User: A phenylalanine, the only aromatic residue at the site in question, sits among alanines and threonines on a helix of bacterial lactoylglutathione lyase. That enzyme is the target: MRYLHTMVRVKDLDASLAFYTTLFGLEEIRRHENEKGRFTLVFLAARDDLDRARSEKAPCLELTYNWDTEDYSGGRNFGHLAYEVDDIYAICQKLMENGITINRPPRDGNMAFVRSPDGISIEILQKGSPLPAAEPWASMGNTGVW

The starting design is an 80-residue minibinder: GKKFESKEEIKKWKRKEDKVFYYALAIVFRNNELEEVVRQLKQFENGDEKIKRMLNVLVKFGRYEEAKELLEKYPEIFGV

Structure prediction before any mutation:
Amino acid sequence: MRYLHTMVRVKDLDASLAFYTTLFGLEEIRRHENEKGRFTLVFLAARDDLDRARSEKAPCLELTYNWDTEDYSGGRNFGHLAYEVDDIYAICQKLMENGITINRPPRDGNMAFVRSPDGISIEILQKGSPLPAAEPWASMGNTGVW
Amino acid sequence: GKKFESKEEIKKWKRKEDKVFYYALAIVFRNNELEEVVRQLKQFENGDEKIKRMLNVLVKFGRYEEAKELLEKYPEIFGV
């Protein structure tokens, strides 16, 4: 058994690709459009997974964009995606500067939570040891739910 | 526009076009080089549509200064 991907539906493909690739740092490795079914699938991989994701098709995040407008809700039972990053302060700074709420800031230099444009919860973990505590993160409060 | 010999050529061209679009968004988000990005997007046959898509994304991410600049500098694209 091998884990391949998790799929999430996205209401606005342009906004989600701006979030996941431009801001968050994932890379698009594969795309499939189905004109009869009227949807687009986009497969994203983290930088450290690119060689494996391209050669073995895993691990990936799959975005499903239905061309006809739909409303999506998450419910209570889905938790979150999680990604390990080289510098948790750098990614949180980039996200915050670009209008993304840092729902749970990295006060201890180790863990943060944000949400996608569709409200998908995303855990961000510092690779290796926690970074030394630093402002504005160390004193930043929680915002919203994650 | 563009002539294609096969469905695979159409798919490859669309993927390249989309990559240019998302790269252009990255430039605007990072460096606010709006005029250069608009020039690059206008090289496509559907360039005005791409600029409208960019405005929508900027608004969704709260980039109101950049969105305002687009509307002010390129009113002909937005019908204002």
């Amino acid at each position: 058994m091998r884990y391949l991907h998790t799929m999430v539906r996205v209401k606005d493909l342009d906004a989600s690709l701006a979030f996941y690739t431009t801001l968050f740092g994932l890379e698009e490795i594969r795309r499939h459009e189905n004109e009869k079914g009227r949807f687009t699938l986009v497969f994203l991989a983290a930088r450290d997974d690119l060689d494996r994701a391209r050669s073995e098709k895993a691990p990936c995040l799959e975005l499903t964009y239905n061309w006809d407008t739909e409303d999506y809700s998450g419910g209570r039972n889905f938790g979150h995606l999680a990604y390990e990053v080289d510098d948790i302060y750098a990614i949180c700074q980039k996200l915050m500067e670009n209008g993304i709420t840092i729902n749970r800031p990295p006060r201890d230099g180790n863990m943060a939570f944000v949400r996608s444009p569709d409200g998908i919860s995303i855990e961000i973990l510092q690779k290796g040891s926690p970074l030394p505590a630093a402002e504005p993160w160390a004193s930043m409060g929680n915002t919203g739910v994650w | 526009g563009k002539k294609f010999e096969s469905k695979e050529e159409i798919k490859k061209w669309k993927r390249k076009e989309d990559k240019v679009f998302y790269y252009a968004l990255a430039i605007v988000f990072r460096n606010n080089e709006l005029e250069e990005v608009v020039r690059q997007l206008k090289q496509f046959e559907n360039g005005d549509e791409k600029i409208k898509r960019m405005l929508n994304v900027l608004v969704k991410f709260g980039r109101y200064e950049e969105a305002k600049e687009l509307l002010e500098k390129y009113p002909e694209i937005f019908g204002v």

How are its mutants judged?

Reply: Each is compared with the template, meaning the best design so far, and all swaps are in the binder. Structures and binding outcomes alike are computer predictions, with nothing measured.

User: Does Phe29Ala/Phe61Asn, in helices 1 and 3, bind more tightly or more loosely than the start?

Reply: The start has no reliable placement on the target, so none of its residues has known contacts. The mutant is predicted to bind more loosely. It cannot be placed either, though losing two large hydrophobic side chains may leave it less surface to bury.

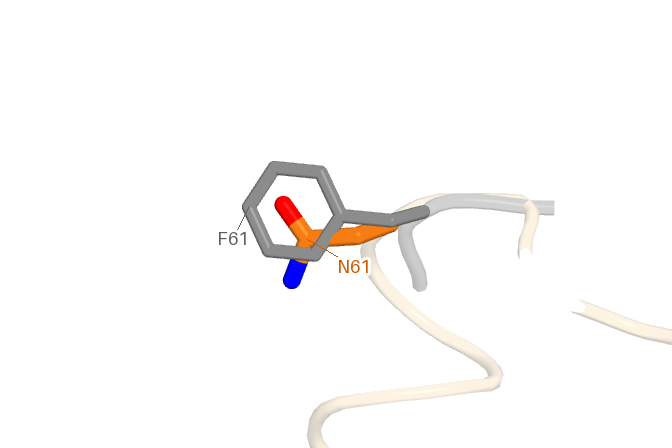
Overlay at Phe61Asn, with the old side chain gray and the new one orange; target residues, blue in these close-ups, are too distant to appear here. These views use one predicted model apiece and draw its polar contacts as dashes; some don't hold up in repeat predictions, and the text doesn't count them.

User: Is Asp18Tyr/Phe61Val expected to enhance or reduce affinity?

Reply: It is expected to reduce it. Helix 1 trades a charge for a ring while helix 3 loses a ring, but without a dependable pose neither swap can be blamed.

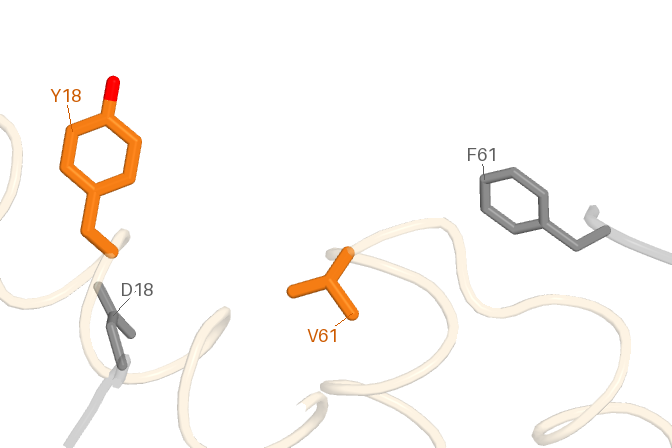
Overlay at Asp18Tyr and Phe61Val, with no target residue in range.

User: What about Asn56Asp/Phe61Arg/Arg63Leu, in helix 3 and the following loop? Worth it?

Reply: Probably not, as binding is predicted to fall. All three swaps alter charge, and there is still no trustworthy complex to explain the result.

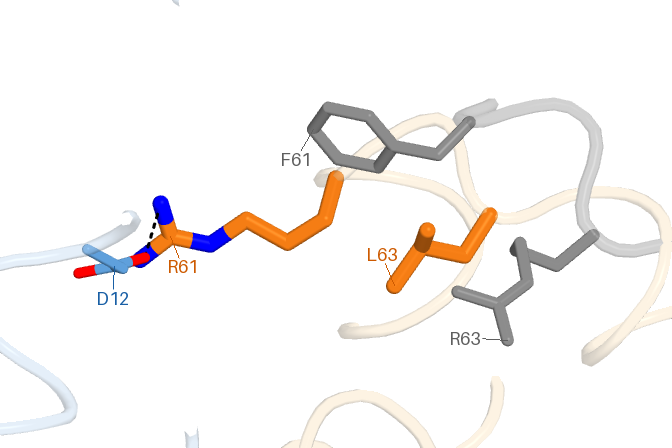
Overlay at Phe61Arg and Arg63Leu, with target Asp12.

User: Describe the change in predicted affinity from Lys14Phe/Asn56Asp.

Reply: Predicted affinity falls. The swaps, in helices 1 and 3, both shift the net charge in the negative direction, but no contacts show whether that matters.

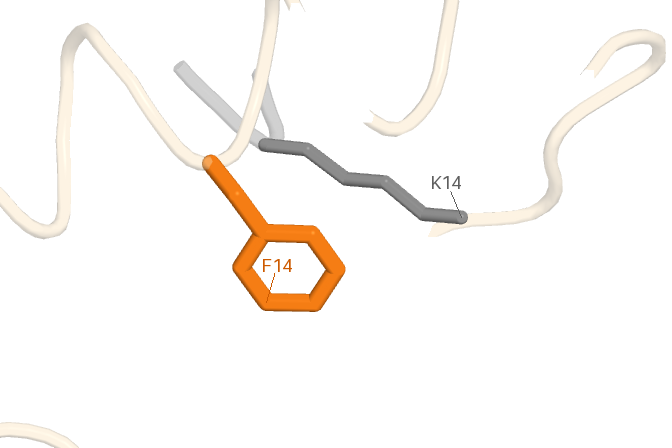
Overlay at Lys14Phe, with no target residue nearby.

User: What happens to binding with Tyr22Glu/Phe29Leu/Arg53Lys?

Reply: It likely goes down. Helix 1 gives up two aromatic rings and helix 3 exchanges one basic residue for another. The binder remains unplaced, so the cause is unclear.

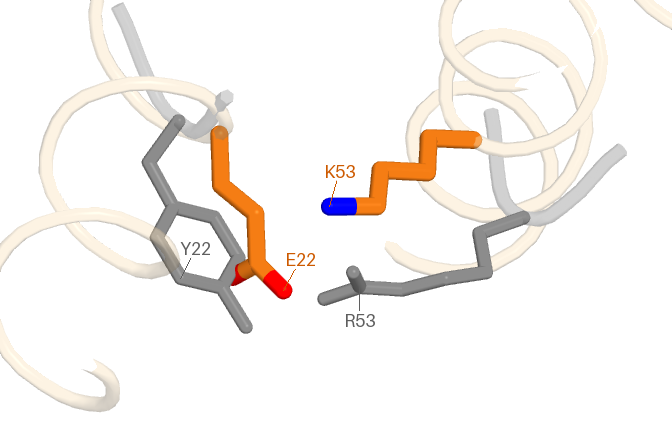
Overlay at Tyr22Glu and Arg53Lys, with no target residue close enough to draw.

User: How would binding shift with Val57Ser alone, in helix 3?

Reply: It would likely weaken. Serine puts a hydroxyl in place of a small hydrophobic group, which could cost packing within the binder or against the target, though no pose confirms this.

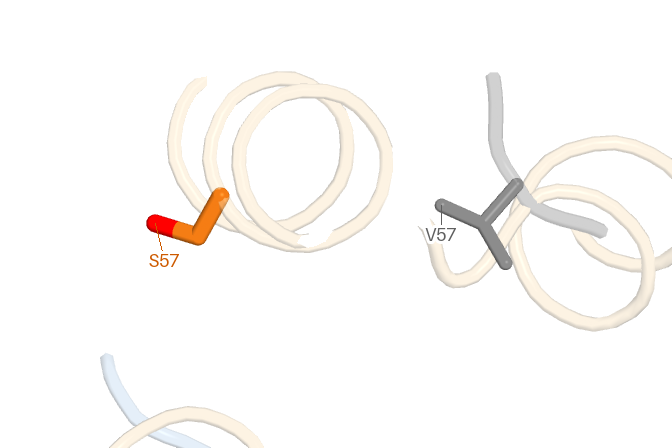
Overlay at Val57Ser, with no target residue in range.

User: Is Tyr22Asp, in helix 1, a tighter or looser binder?

Reply: Looser, by prediction, and again without a settled pose. Both mutants with an acid at this position fare worse, hinting that the ring is useful or the charge unwelcome. The start remains the template.

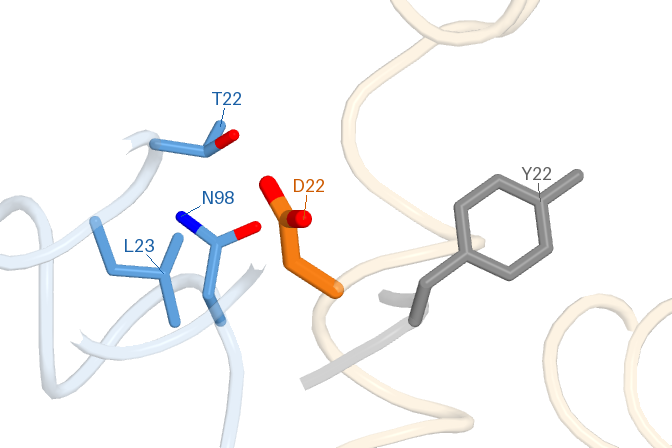
Overlay at Tyr22Asp, with target Thr22, Leu23 and Asn98.

User: Should Arg30Asn, also in helix 1, enhance affinity or reduce it?

Reply: It is expected to enhance it, and this mutant becomes the template. The binder now takes a definite position, with its Asn30 hydrogen-bonded to target Lys94. A short neutral amide plausibly suits that lysine better than a long, positive arginine does.

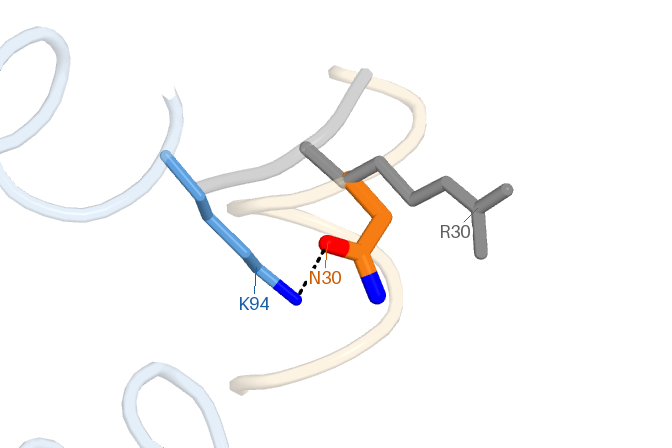
Arg30Asn beside target Lys94.

User: Is Ile27Leu worth making?

Reply: Binder Ile27, in helix 1, has no lasting contact with the target. No change in binding is expected, so the template stays. Leucine makes no lasting contact either, and although the bond from binder Asn30 to target Lys94 disappears, that seems to cost little.

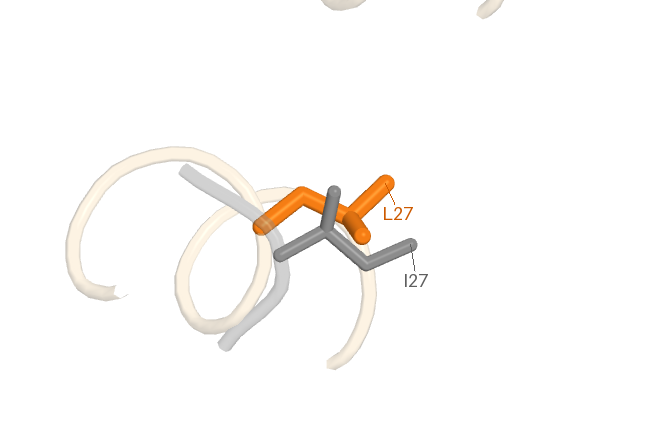
Ile27Leu, with no target residue nearby.

User: Describe what Asp18Lys/Arg63Lys does to predicted affinity.

Reply: Binder Asp18 lies against target Arg31 in a salt bridge, but also near the like-charged target Glu33. In the loop, binder Arg63 hydrogen-bonds to target Asn98. Predicted affinity falls sharply, and the pose becomes uncertain. Putting lysine beside an arginine might contribute, but the two swaps are not separated.

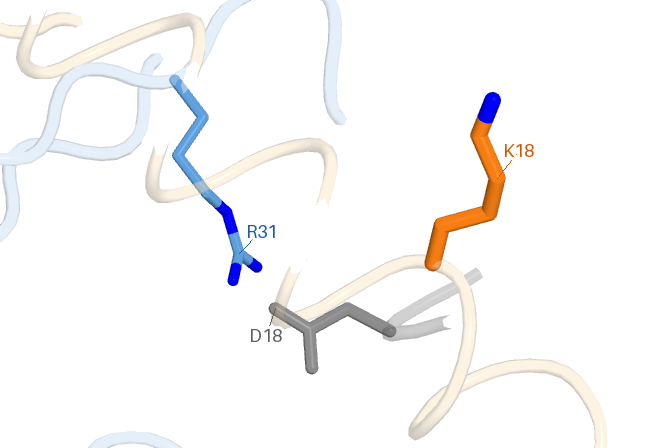
Asp18Lys overlaid on the template's pose, with target Arg31.

User: What happens with Asp18Lys/Ile27Leu/Arg63Lys?

Reply: The starting contacts are the same: binder Asp18 with target Arg31, binder Arg63 with target Asn98, and nothing steady for binder Ile27. Binding likely goes up a great deal, and all three swaps enter the template.

Binder Lys18 now rests on target Glu28 in a salt bridge, and binder Lys63 keeps the bond to target Asn98. Binder Tyr22 gives up a hydrogen bond to target Asp14 for one to Glu28, and lies against target Thr21 and Glu28. The links from binder Lys14 to target Glu33 and binder Asn30 to target Lys94 are lost.

Ile27Leu, neutral alone, is all that separates this mutant from the previous one, so the swaps depend on each other. Leucine may let helix 1 settle where the lysine finds an acidic partner, but the contacts do not show how.

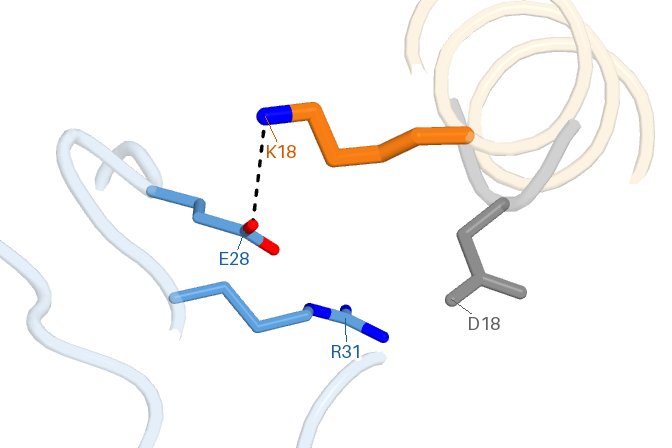
Asp18Lys with target Glu28 and Arg31.

User: How would binding shift if the binder took on Ala26Leu/Phe61Val?

Reply: Binder Ala26, in helix 1, just grazes target Thr22, while binder Phe61 nestles among target Ala15, Ala18, Phe19, Leu23 and Ile100. Binding would likely weaken greatly, with no reliable pose left. Valine is probably too small to cover that hydrophobic patch, and leucine may crowd a spot where alanine fits.

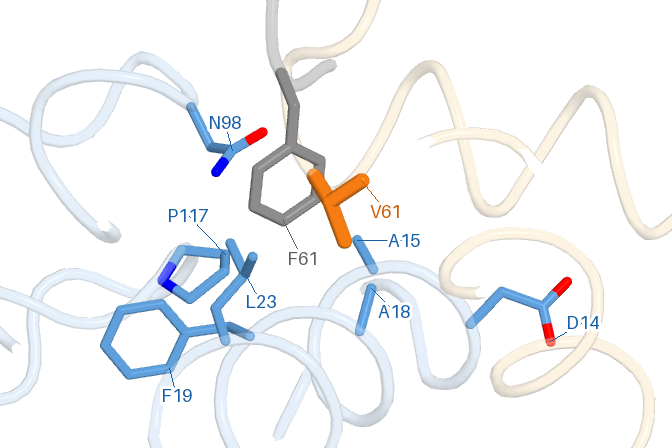
Phe61Val overlaid on the template's pose, with target residues including Ala15, Ala18, Phe19 and Leu23.

User: Does Phe21Lys/Leu25Tyr bind more tightly or more loosely than the template?

Reply: On helix 1, binder Phe21 leans on target Asp14, and binder Leu25 on target Ala18 and Thr22. The prediction is far looser binding, and the mutant cannot be placed. Lysine could in principle pair with the aspartate, but the lost ring or the bulkier tyrosine may spoil the fit between helices.

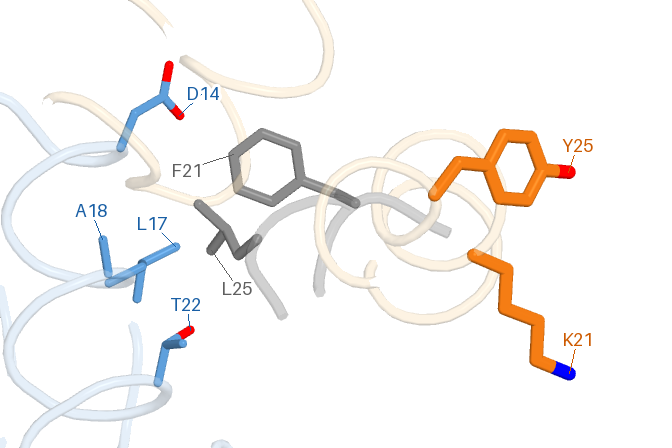
Phe21Lys and Leu25Tyr overlaid near target Asp14, Leu17, Ala18 and Thr22.

User: Is Phe29Tyr/Lys60Glu/Lys63Leu expected to be enhancing or reducing?

Reply: Binder Phe29 touches target Ala18, Thr22, Leu23 and Asn98. Binder Lys60, in helix 3, lies on target Ala15, and binder Lys63 bonds to target Asn98. The set is expected to be strongly reducing, and no clear pose survives. Possible causes are a hydroxyl pushed into hydrophobic packing, a new acid near the target's aspartates, and a leucine side chain that cannot hydrogen-bond.

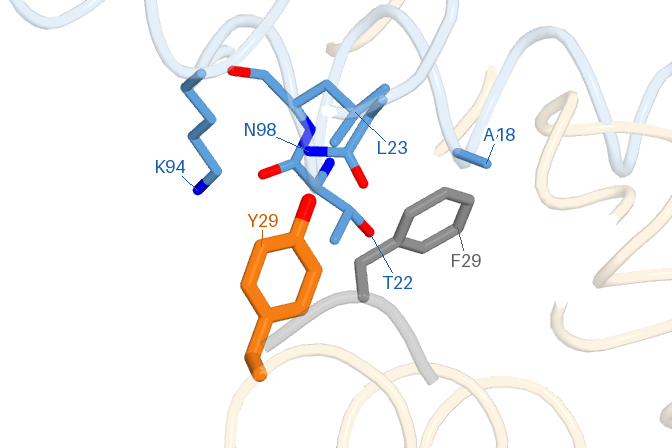
Phe29Tyr overlaid near target Ala18, Thr22, Leu23, Lys94 and Asn98.

User: Would Asn56Lys/Phe61Glu be worth it?

Reply: Binder Asn56 hydrogen-bonds to target Asp12, and binder Phe61 covers the patch around target Phe19. The pair is probably not worth it, since binding is predicted to fall steeply. New contacts cannot be assigned, but burying glutamate among nonpolar residues is costly and could outweigh any attraction between lysine and the target aspartate.

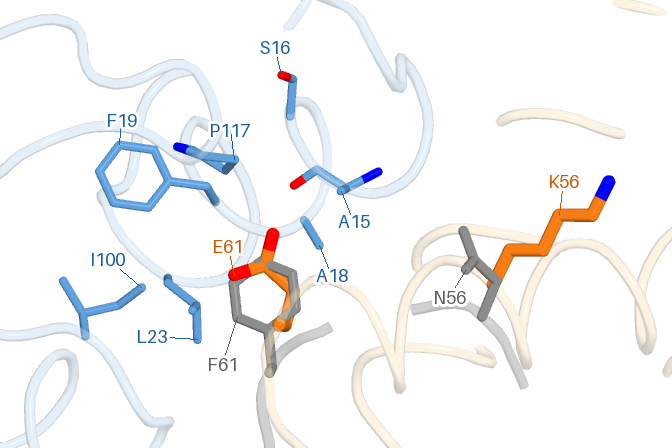
Asn56Lys and Phe61Glu overlaid near target residues including Ala15, Phe19, Leu23 and Ile100.

User: Describe the change in predicted affinity from Phe29Leu/Lys50Arg.

Reply: Binder Phe29 spans target Ala18, Thr22, Leu23 and Asn98, whereas binder Lys50, in helix 3, has no stable target contact. Predicted affinity rises, and both swaps join the template.

Binder Leu29 touches only target Thr22 and Leu23, and binder Arg50 has no steady partner on the target. Binder Lys63 gains packing against target Asn98, while binder Arg53 loses its packing against target Asp14. The smaller leucine may let the loop sit closer, though neither swap is tested alone. Phe29Leu also appears in an earlier mutant predicted to be weaker, but on another template and alongside Tyr22Glu/Arg53Lys.

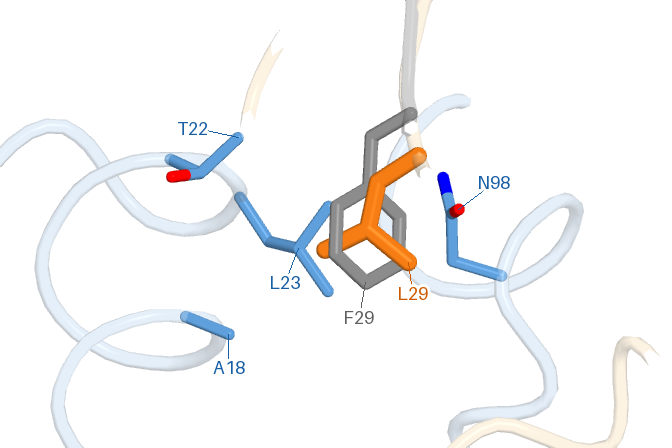
Phe29Leu with target Ala18, Thr22, Leu23 and Asn98.

User: What happens to binding in Lys18Arg/Leu25Lys/Leu29Met?

Reply: Binder Lys18 pairs with target Glu28, and the two binder leucines together cover target Ala18, Thr22 and Leu23. Binding likely drops a long way, with no dependable placement. Arginine keeps the charge and methionine stays hydrophobic, so the charge introduced at binder position 25 is the likeliest cause, though it is not isolated.

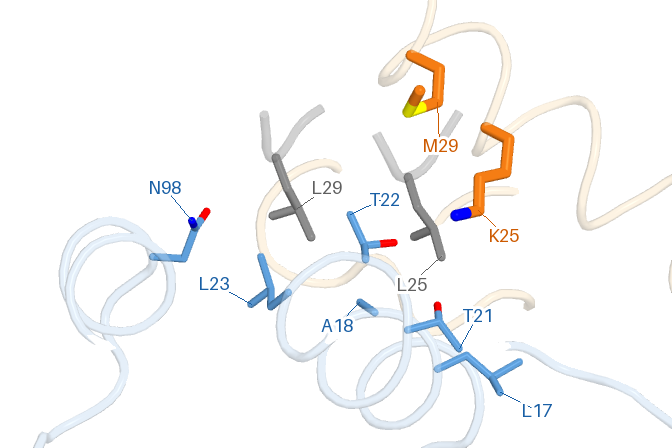
Leu25Lys and Leu29Met overlaid near target residues including Ala18, Thr22 and Leu23.

User: How would Tyr22Ile/Leu25Ser shift binding?

Reply: Binder Tyr22 lies across target Leu17, Thr21 and Glu28, hydrogen-bonding to the last, and binder Leu25 meets target Ala18 and Thr22. Binding would probably weaken severely, and the pose is no longer defined. Isoleucine lacks both ring and hydroxyl, and serine offers little to pack with, so helix 1 plausibly loses much of its grip.

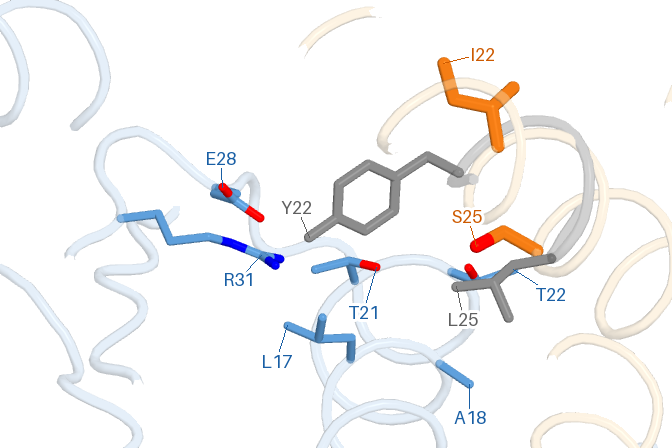
Tyr22Ile and Leu25Ser overlaid near target residues including Leu17, Thr21, Thr22 and Glu28.

User: And Lys60Ser/Phe61Trp, tighter or looser?

Reply: Binder Lys60 touches target Ala15, at the edge of the patch that binder Phe61 occupies. Much looser binding is predicted, without a credible pose. Tryptophan is aromatic but may be too large for the space, and serine probably cannot reach as lysine does.

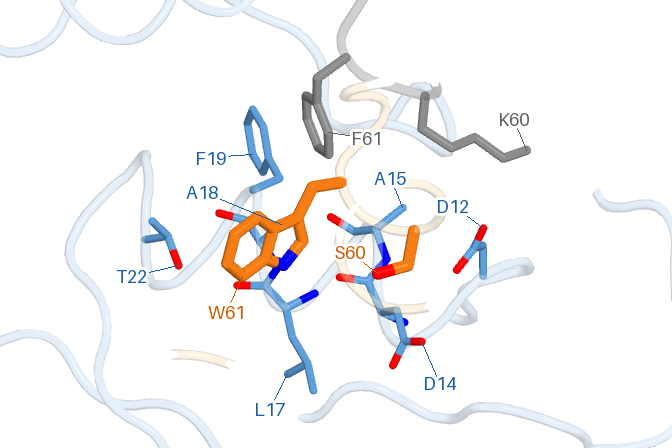
Lys60Ser and Phe61Trp overlaid near target residues including Asp12, Ala15, Ala18 and Phe19.

User: Which design is best overall?

Reply: The one carrying Asp18Lys/Ile27Leu/Phe29Leu/Arg30Asn/Lys50Arg/Arg63Lys. It is predicted to bind far better than the start, with a confidently modelled interface. Its sequence is: GKKFESKEEIKKWKRKEKKVFYYALALVLNNNELEEVVRQLKQFENGDERIKRMLNVLVKFGKYEEAKELLEKYPEIFGV

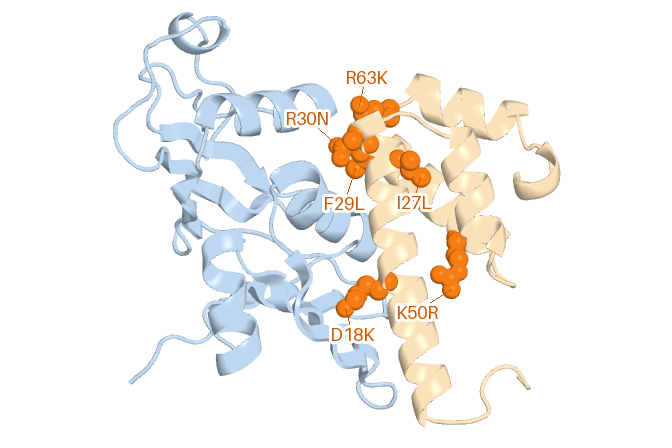
The whole final complex, with the target pale blue, the binder pale orange and side chains that differ from the start as orange spheres.

User: What does this target want from a binder?

Reply: The predictions favor a hydrophobic center of well-matched size. Binder Phe61 covers target Ala15, Ala18, Phe19, Leu23 and Ile100, and every mutant replacing it fares worse, although each carries other swaps too. Binder Leu25 and Leu29 extend that surface over target Ala18, Thr22 and Leu23. Aromatic side chains sit alongside, with binder Phe21 on target Asp14 and Leu17, and binder Tyr22 both packing and hydrogen-bonding to target Glu28. Binder Val57 and Lys60 add packing on target Asp14 and Ala15.

Around the rim, they favor complementary polar groups. Binder Lys18 and Arg53 form salt bridges with target Glu28 and Asp14, and binder Asn56 and Lys63 hydrogen-bond to target Asp12 and Asn98. Asparagine is preferred to arginine at binder position 30, even though its hydrogen bond does not persist, and the lysines at 18 and 63 help as a pair only with Leu27 present.

The predictions argue against acids at binder position 22, charged, small polar or bulkier residues at 25, and shrinking, charging or enlarging the phenylalanine at 61.